Client: My target is a dinitrogenase iron-molybdenum cofactor protein from Methanomicrobiales, and the site is a largely helical patch on its surface.

The target sequence is: MMVCVTSKGPGPDDLAEERFGRSPYFLFRDTEGGEWSSVANEFADAAGGVGPRAAQVLIDRGARVLITGNVGGNALAVIQAAGIEIYMYRESGTAGDAFQKFTAGQLKKFA

My starting nanobody is: EVQLVESGGGLVQPGGSLTLSCAASGFTVSSYVMAWYRQAPGKKRELVAGILSSGFAFYMDSVKGRFTISRDNAKNSVYLQMNSLRAEDTAVYYCAAWKAGERVKRYWGQGTLVTVSS

A model of the two together, with the target as the first chain:
Amino acid sequence: MMVCVTSKGPGPDDLAEERFGRSPYFLFRDTEGGEWSSVANEFADAAGGVGPRAAQVLIDRGARVLITGNVGGNALAVIQAAGIEIYMYRESGTAGDAFQKFTAGQLKKFA
Amino acid sequence: EVQLVESGGGLVQPGGSLTLSCAASGFTVSSYVMAWYRQAPGKKRELVAGILSSGFAFYMDSVKGRFTISRDNAKNSVYLQMNSLRAEDTAVYYCAAWKAGERVKRYWGQGTLVTVSS
């Protein structure tokens, strides 16, 4: 399944980002294998509407899981409408670390 | 009592257009997230498009540019304009509503069938 991780940089060795809507990058990796890919968040610094727009990026990329630190209410509505599950990562680590913890079943699902 | 009543489904040729309507009662559509879902035979129900209480519209990638969701607050209704229809758009289309929040109770209509066939 396709997994998205919010990240401060374009690669899996970059630090994970806690913010969803203003995350500088969205990183994507399939749990079945393959390479990481990234999308720069062109709206990270916009005045408003960042959460729902970020959620649309996840929909466009076919994500089934989001790993992030926080999700605002409007973004959450879009993510939930699409059936995308959310797991929380709020500790120091890379985007790759967050992904590995997810695959190991070590992340808490958003309540 | 909350009710959602879909209409506008039917048989249409590939490349054709349809407008689906969802009339709501028991709540105000502008205070809710409103969405269209569809279920093709043998498949899971999936998101097509939605509109937030703020008016922000979002779309499944496969329908972007072809489908448009809209809301008419005076008629307490939501619409799905479907253009450039394809065989893979054949499904039962459902209107759904819920209030944004941590615990989401969703309301569903009965569905309206759209068939895209030569």

How do they meet?

Consultant: Every structure and binding effect here is computed, not measured. Numbering runs sequentially along each chain, without an antibody scheme.

The binder's CDR2 residues L52, F56 and F58 cover target P52, R53, N74, V78 and A81. Framework Y37 and L47 and CDR3 W98 also gather around target A81, while binder K64 forms a salt bridge with target D60. Each round makes one swap in the working design, meaning the best binder so far.

Client: What does F58Y in CDR2 do?

Consultant: It is predicted to be strongly deleterious. Binder F58 rests against target V78 and A81, whereas the tyrosine variant cannot be placed reliably. The added hydroxyl may be hard to accommodate against these nonpolar side chains.

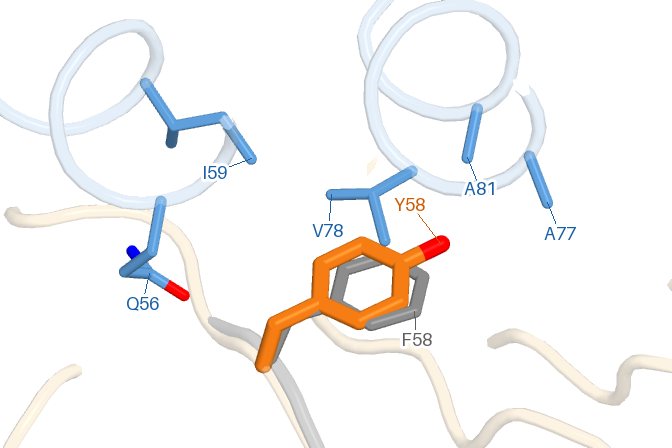
F58Y laid onto the earlier pose, with the old side chain gray, the new one orange, and target Q56, I59, A77, V78 and A81 blue. The close-ups each come from a single predicted structure, whose polar contacts are dashed; the discussion ignores those that don't recur across predictions.

Client: And F56E, in the same loop?

Consultant: That is predicted to diminish binding. Binder F56 lies against target P52 and R53, and glutamate keeps only P52. Despite its opposite charge, it seems to suit the arginine less than a flat ring does. New contacts from binder K64 to target Q56 and binder E102 to target A111 do not compensate.

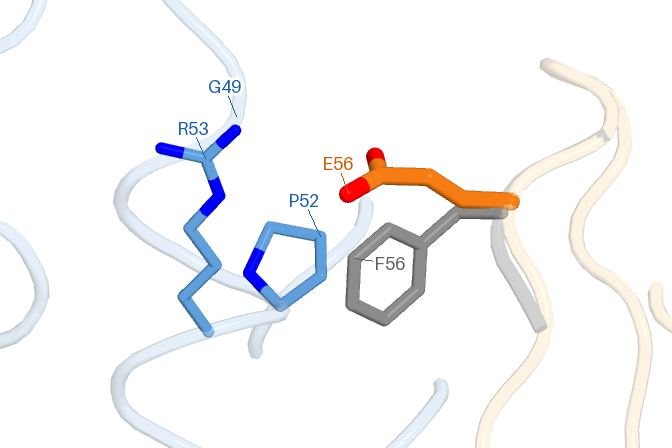
F56E beside target G49, P52 and R53.

Client: What about Y59K, also in CDR2?

Consultant: The swap is predicted to be neutral, so Y59 stays. Both residues hydrogen-bond to target Q56 through their own backbone, which may be why this side-chain change is tolerated.

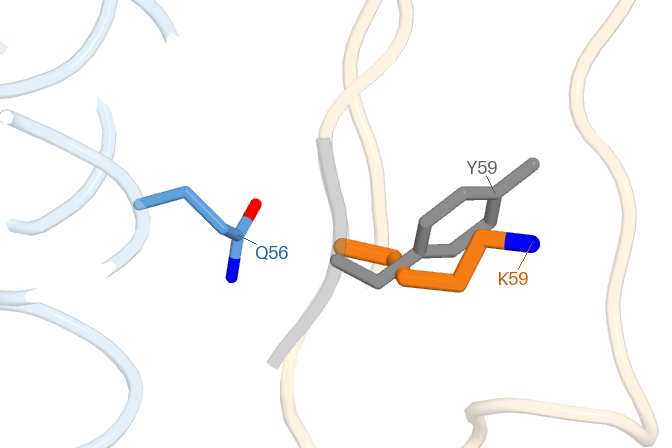
Y59K with target Q56.

Client: How does A100E in CDR3 fare?

Consultant: No real change is predicted. Alanine grazes target A77, and glutamate only brushes N74 and A77, while binder L52 loses its contact with target N74. The added charge appears to find no partner, and A100 stays.

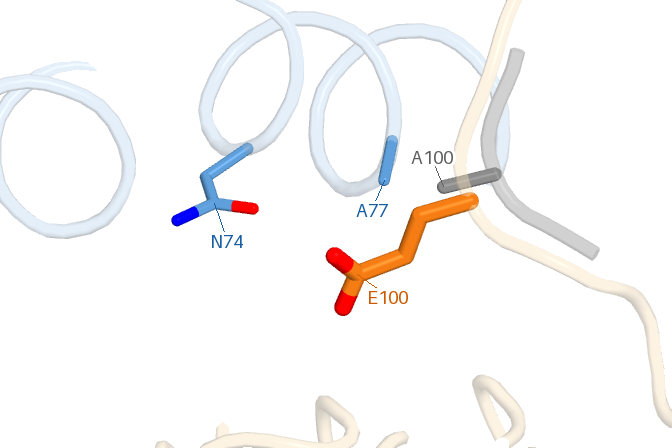
A100E near target N74 and A77.

Client: Back in CDR2, what about Y59D?

Consultant: It is predicted to diminish binding sharply. Where tyrosine has its backbone bond to target Q56, the aspartate variant gives no dependable arrangement to inspect. A backbone contact evidently does not make the side chain freely replaceable.

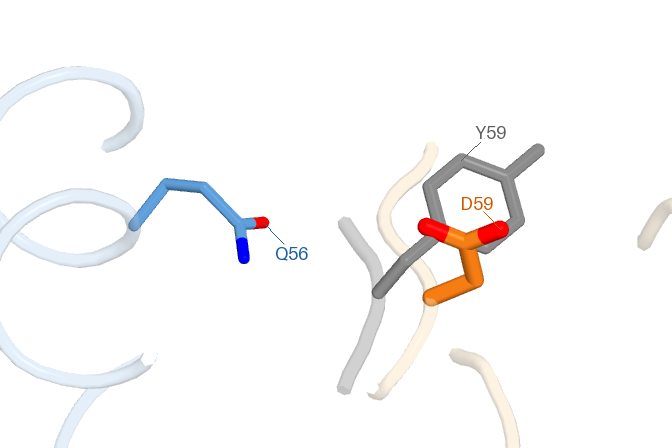
Y59D with target Q56.

Client: What happens with F56L?

Consultant: The prediction is deleterious. Leucine retains target P52 but loses R53, just as glutamate does. This suggests that being hydrophobic is not enough, and that the ring's reach or shape matters.

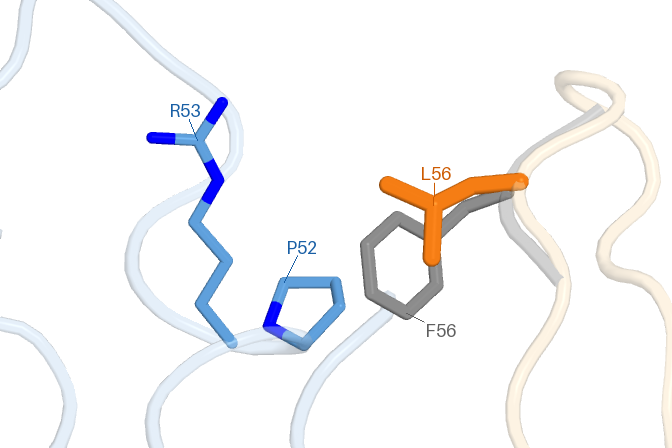
F56L beside target P52 and R53.

Client: And F56M?

Consultant: It is predicted to be deleterious, though with some doubt. Methionine touches both target P52 and R53, as phenylalanine does, so the contacts alone don't explain it. Taken together, the swaps here suggest that a rigid, flat face fits best against the proline and arginine.

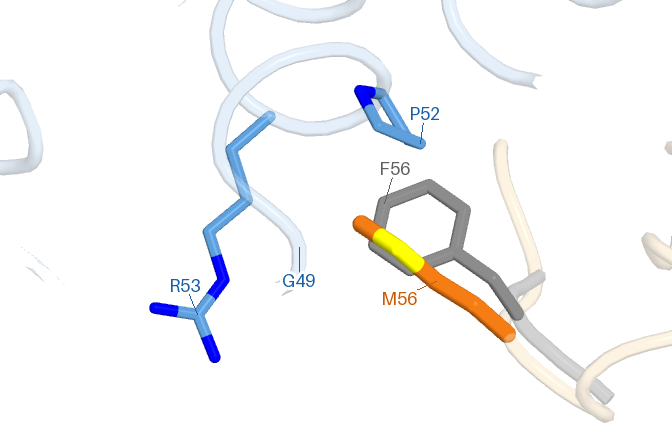
F56M beside target G49, P52 and R53.

Client: How about Y59H?

Consultant: A strongly deleterious effect is predicted. The variant has no trustworthy placement, so the backbone bond to target Q56 cannot be assessed. The contacts don't explain why lysine can replace tyrosine while histidine and aspartate cannot.

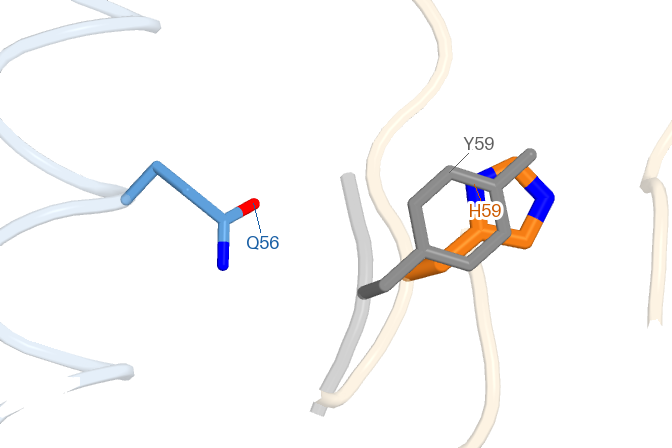
Y59H with target Q56.

Client: What does F58L give?

Consultant: Binding is predicted to diminish greatly. Phenylalanine's fit against target V78 and A81 gives way to an uncertain complex. Leucine is nonpolar too, but may be too small to fill the same space. The starting nanobody remains the working design.

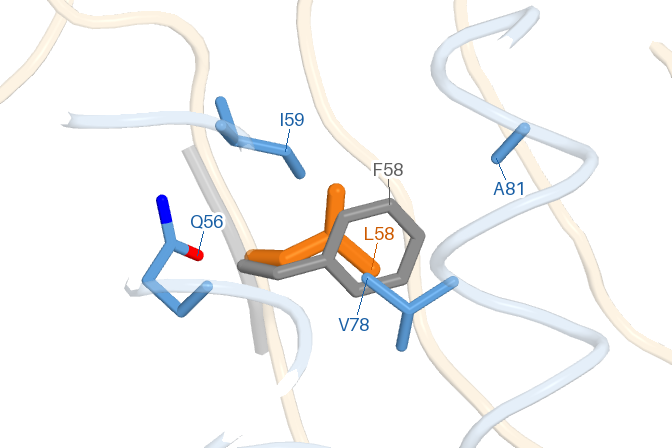
F58L among target Q56, I59, V78 and A81.

Client: In CDR3, what about E102L?

Consultant: This is predicted to boost binding. Glutamate only skims target Q80 and A111, while leucine settles against F110, near the target's C terminus. A nonpolar side chain probably suits that aromatic ring better than a carboxylate, which prefers water. E102L enters the working design.

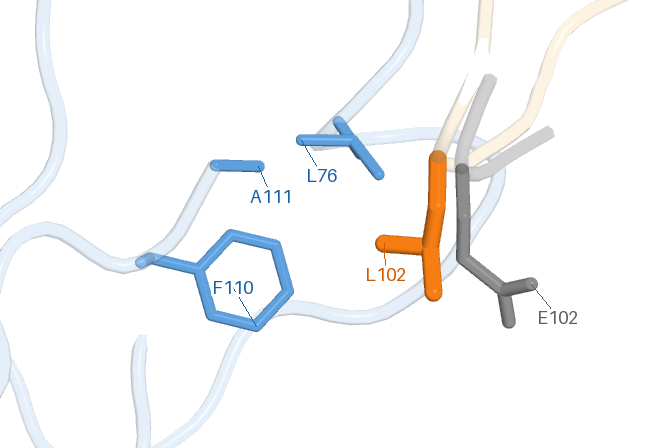
E102L with target L76, F110 and A111.

Client: And V33F in CDR1?

Consultant: It is predicted to be highly deleterious. Valine scarcely reaches target A77, whereas phenylalanine presses on both N74 and A77. More contact need not mean a better fit, and the ring may crowd this helix. V33 stays.

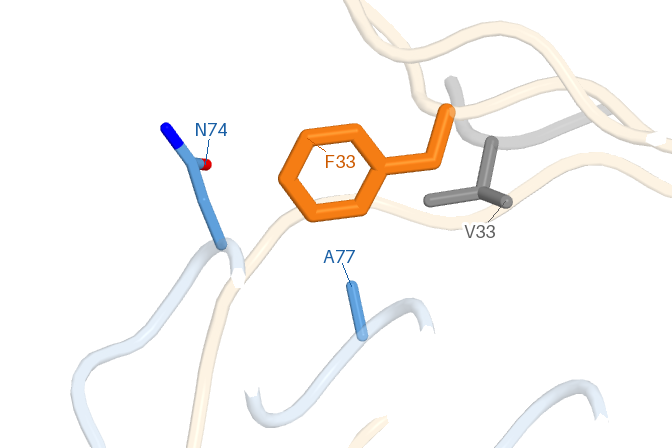
V33F near target N74 and A77.

Client: What comes of F58P in CDR2?

Consultant: Predicted binding diminishes steeply. The ring that covers target V78 and A81 is gone, and no reliable complex emerges. Proline also restricts the backbone and lacks an amide hydrogen, so it may distort this stretch of the binder.

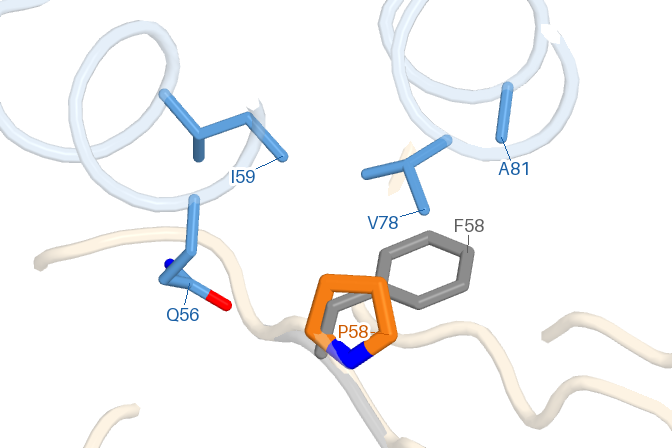
F58P laid onto the earlier pose, with target Q56, I59, V78 and A81.

Client: How does W98F in CDR3 fare?

Consultant: The swap is predicted to be beneficial. Tryptophan contacts target A81, while phenylalanine meets both Q80 and A81. Binder L52 also gains target A77, and binder A100 gains target L76, suggesting that the smaller ring lets the loops sit closer to the helix. The working design now carries E102L and W98F.

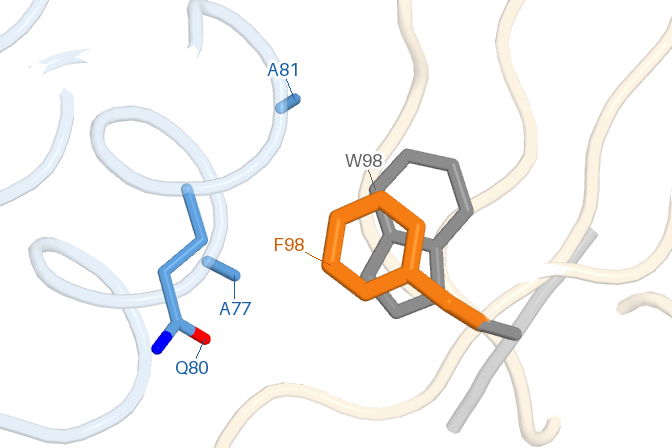
W98F beside target A77, Q80 and A81.

Client: What does F58L do in this working design?

Consultant: It is again predicted to be deleterious, though less severely than in the earlier round. Leucine holds target V78 but loses A81, supporting the idea that phenylalanine is needed to span both. F58 stays.

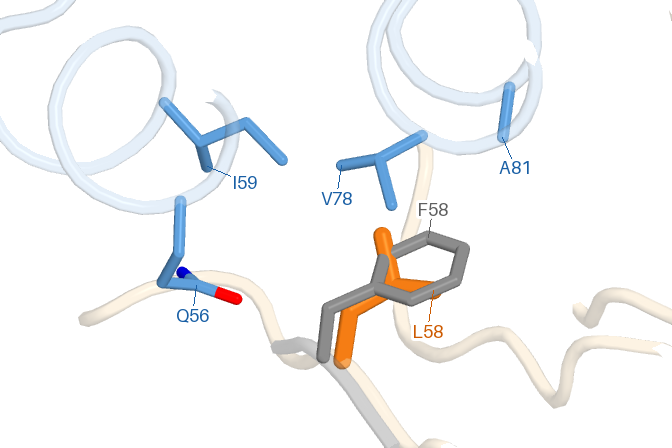
F58L with target Q56, I59, V78 and A81.

Client: And R103N in CDR3?

Consultant: The predicted effect is neutral. Neither arginine nor asparagine makes a lasting contact with the target, so there is probably little to gain or lose. R103 is kept.

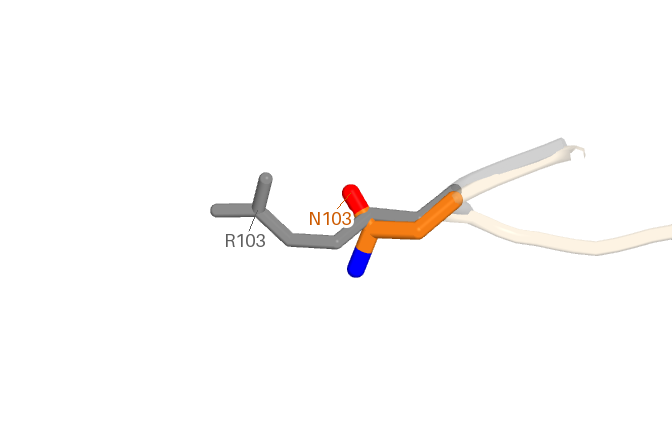
R103N, with no target residue close enough to be drawn.

Client: What about V104Y, next door?

Consultant: That is predicted to diminish binding substantially. Both side chains lie against target Q80. With tyrosine, binder L102 gains target A111, but binder L52 loses target A77. The extra bulk may shift how the binder sits on the helix, and V104 stays.

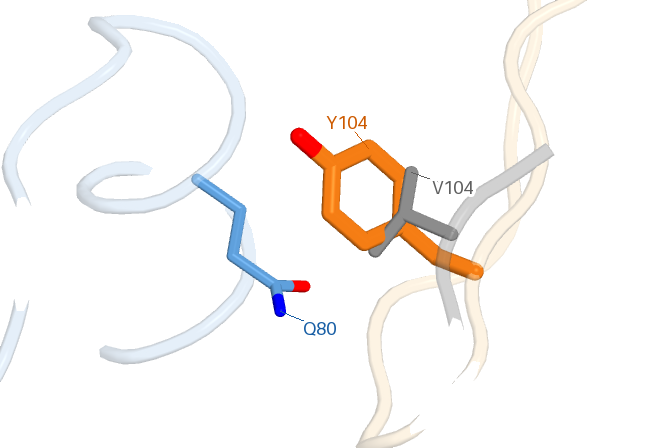
V104Y beside target Q80.

Client: How does R106F, also in CDR3, turn out?

Consultant: It is predicted to be neutral. Arginine hydrogen-bonds to the backbone of target Q80, which is a residue that phenylalanine hardly reaches. That bond therefore seems to contribute little overall. The swap is not carried forward.

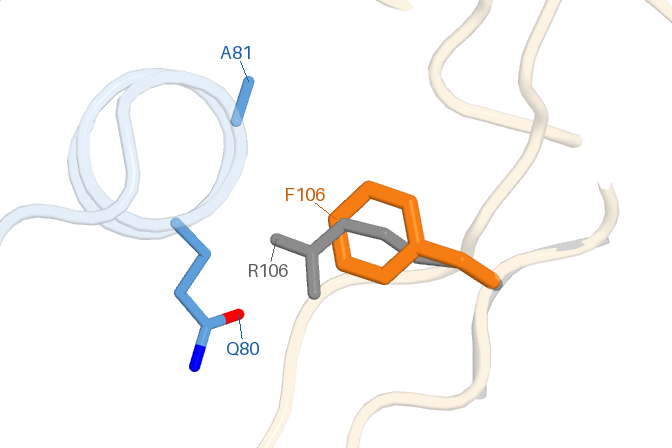
R106F near target Q80 and A81.

Client: Which design comes out best overall?

Consultant: The one carrying W98F and E102L. It is predicted to bind far better than the start, with a confidently modelled interface.

Its sequence is: EVQLVESGGGLVQPGGSLTLSCAASGFTVSSYVMAWYRQAPGKKRELVAGILSSGFAFYMDSVKGRFTISRDNAKNSVYLQMNSLRAEDTAVYYCAAFKAGLRVKRYWGQGTLVTVSS

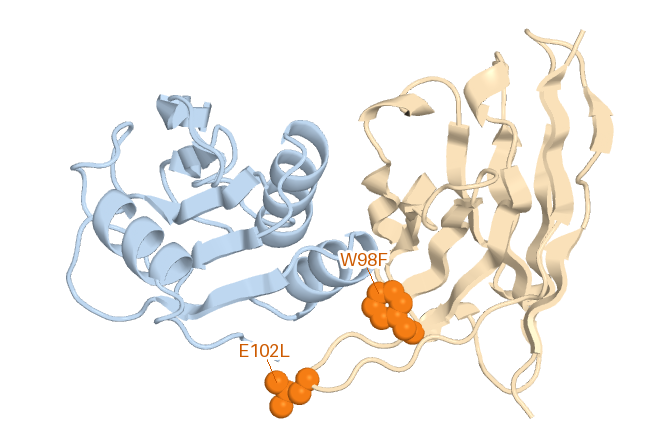
The whole final complex, with the target pale blue, the binder pale orange, and the W98F and E102L side chains as orange spheres.

Client: So what does this target want from a binder?

Consultant: The predictions favor closely fitted nonpolar side chains. In CDR2, that means phenylalanine at 58 across target V78 and A81, and phenylalanine at 56 against target P52 and R53. In CDR3, they favor phenylalanine over tryptophan at 98, beside target Q80 and A81, and leucine over glutamate at 102, against target F110.

Binder Y37, L47, L52 and K64 supply further modelled contacts, though no swap tests them. Binder position 59 accepts tyrosine or lysine, and 100, 103 and 106 tolerate the swaps tried without benefit.

The predictions argue against replacing binder F58 or F56, putting aspartate or histidine at 59, or exchanging the compact valines at 33 and 104 for bulky aromatic rings.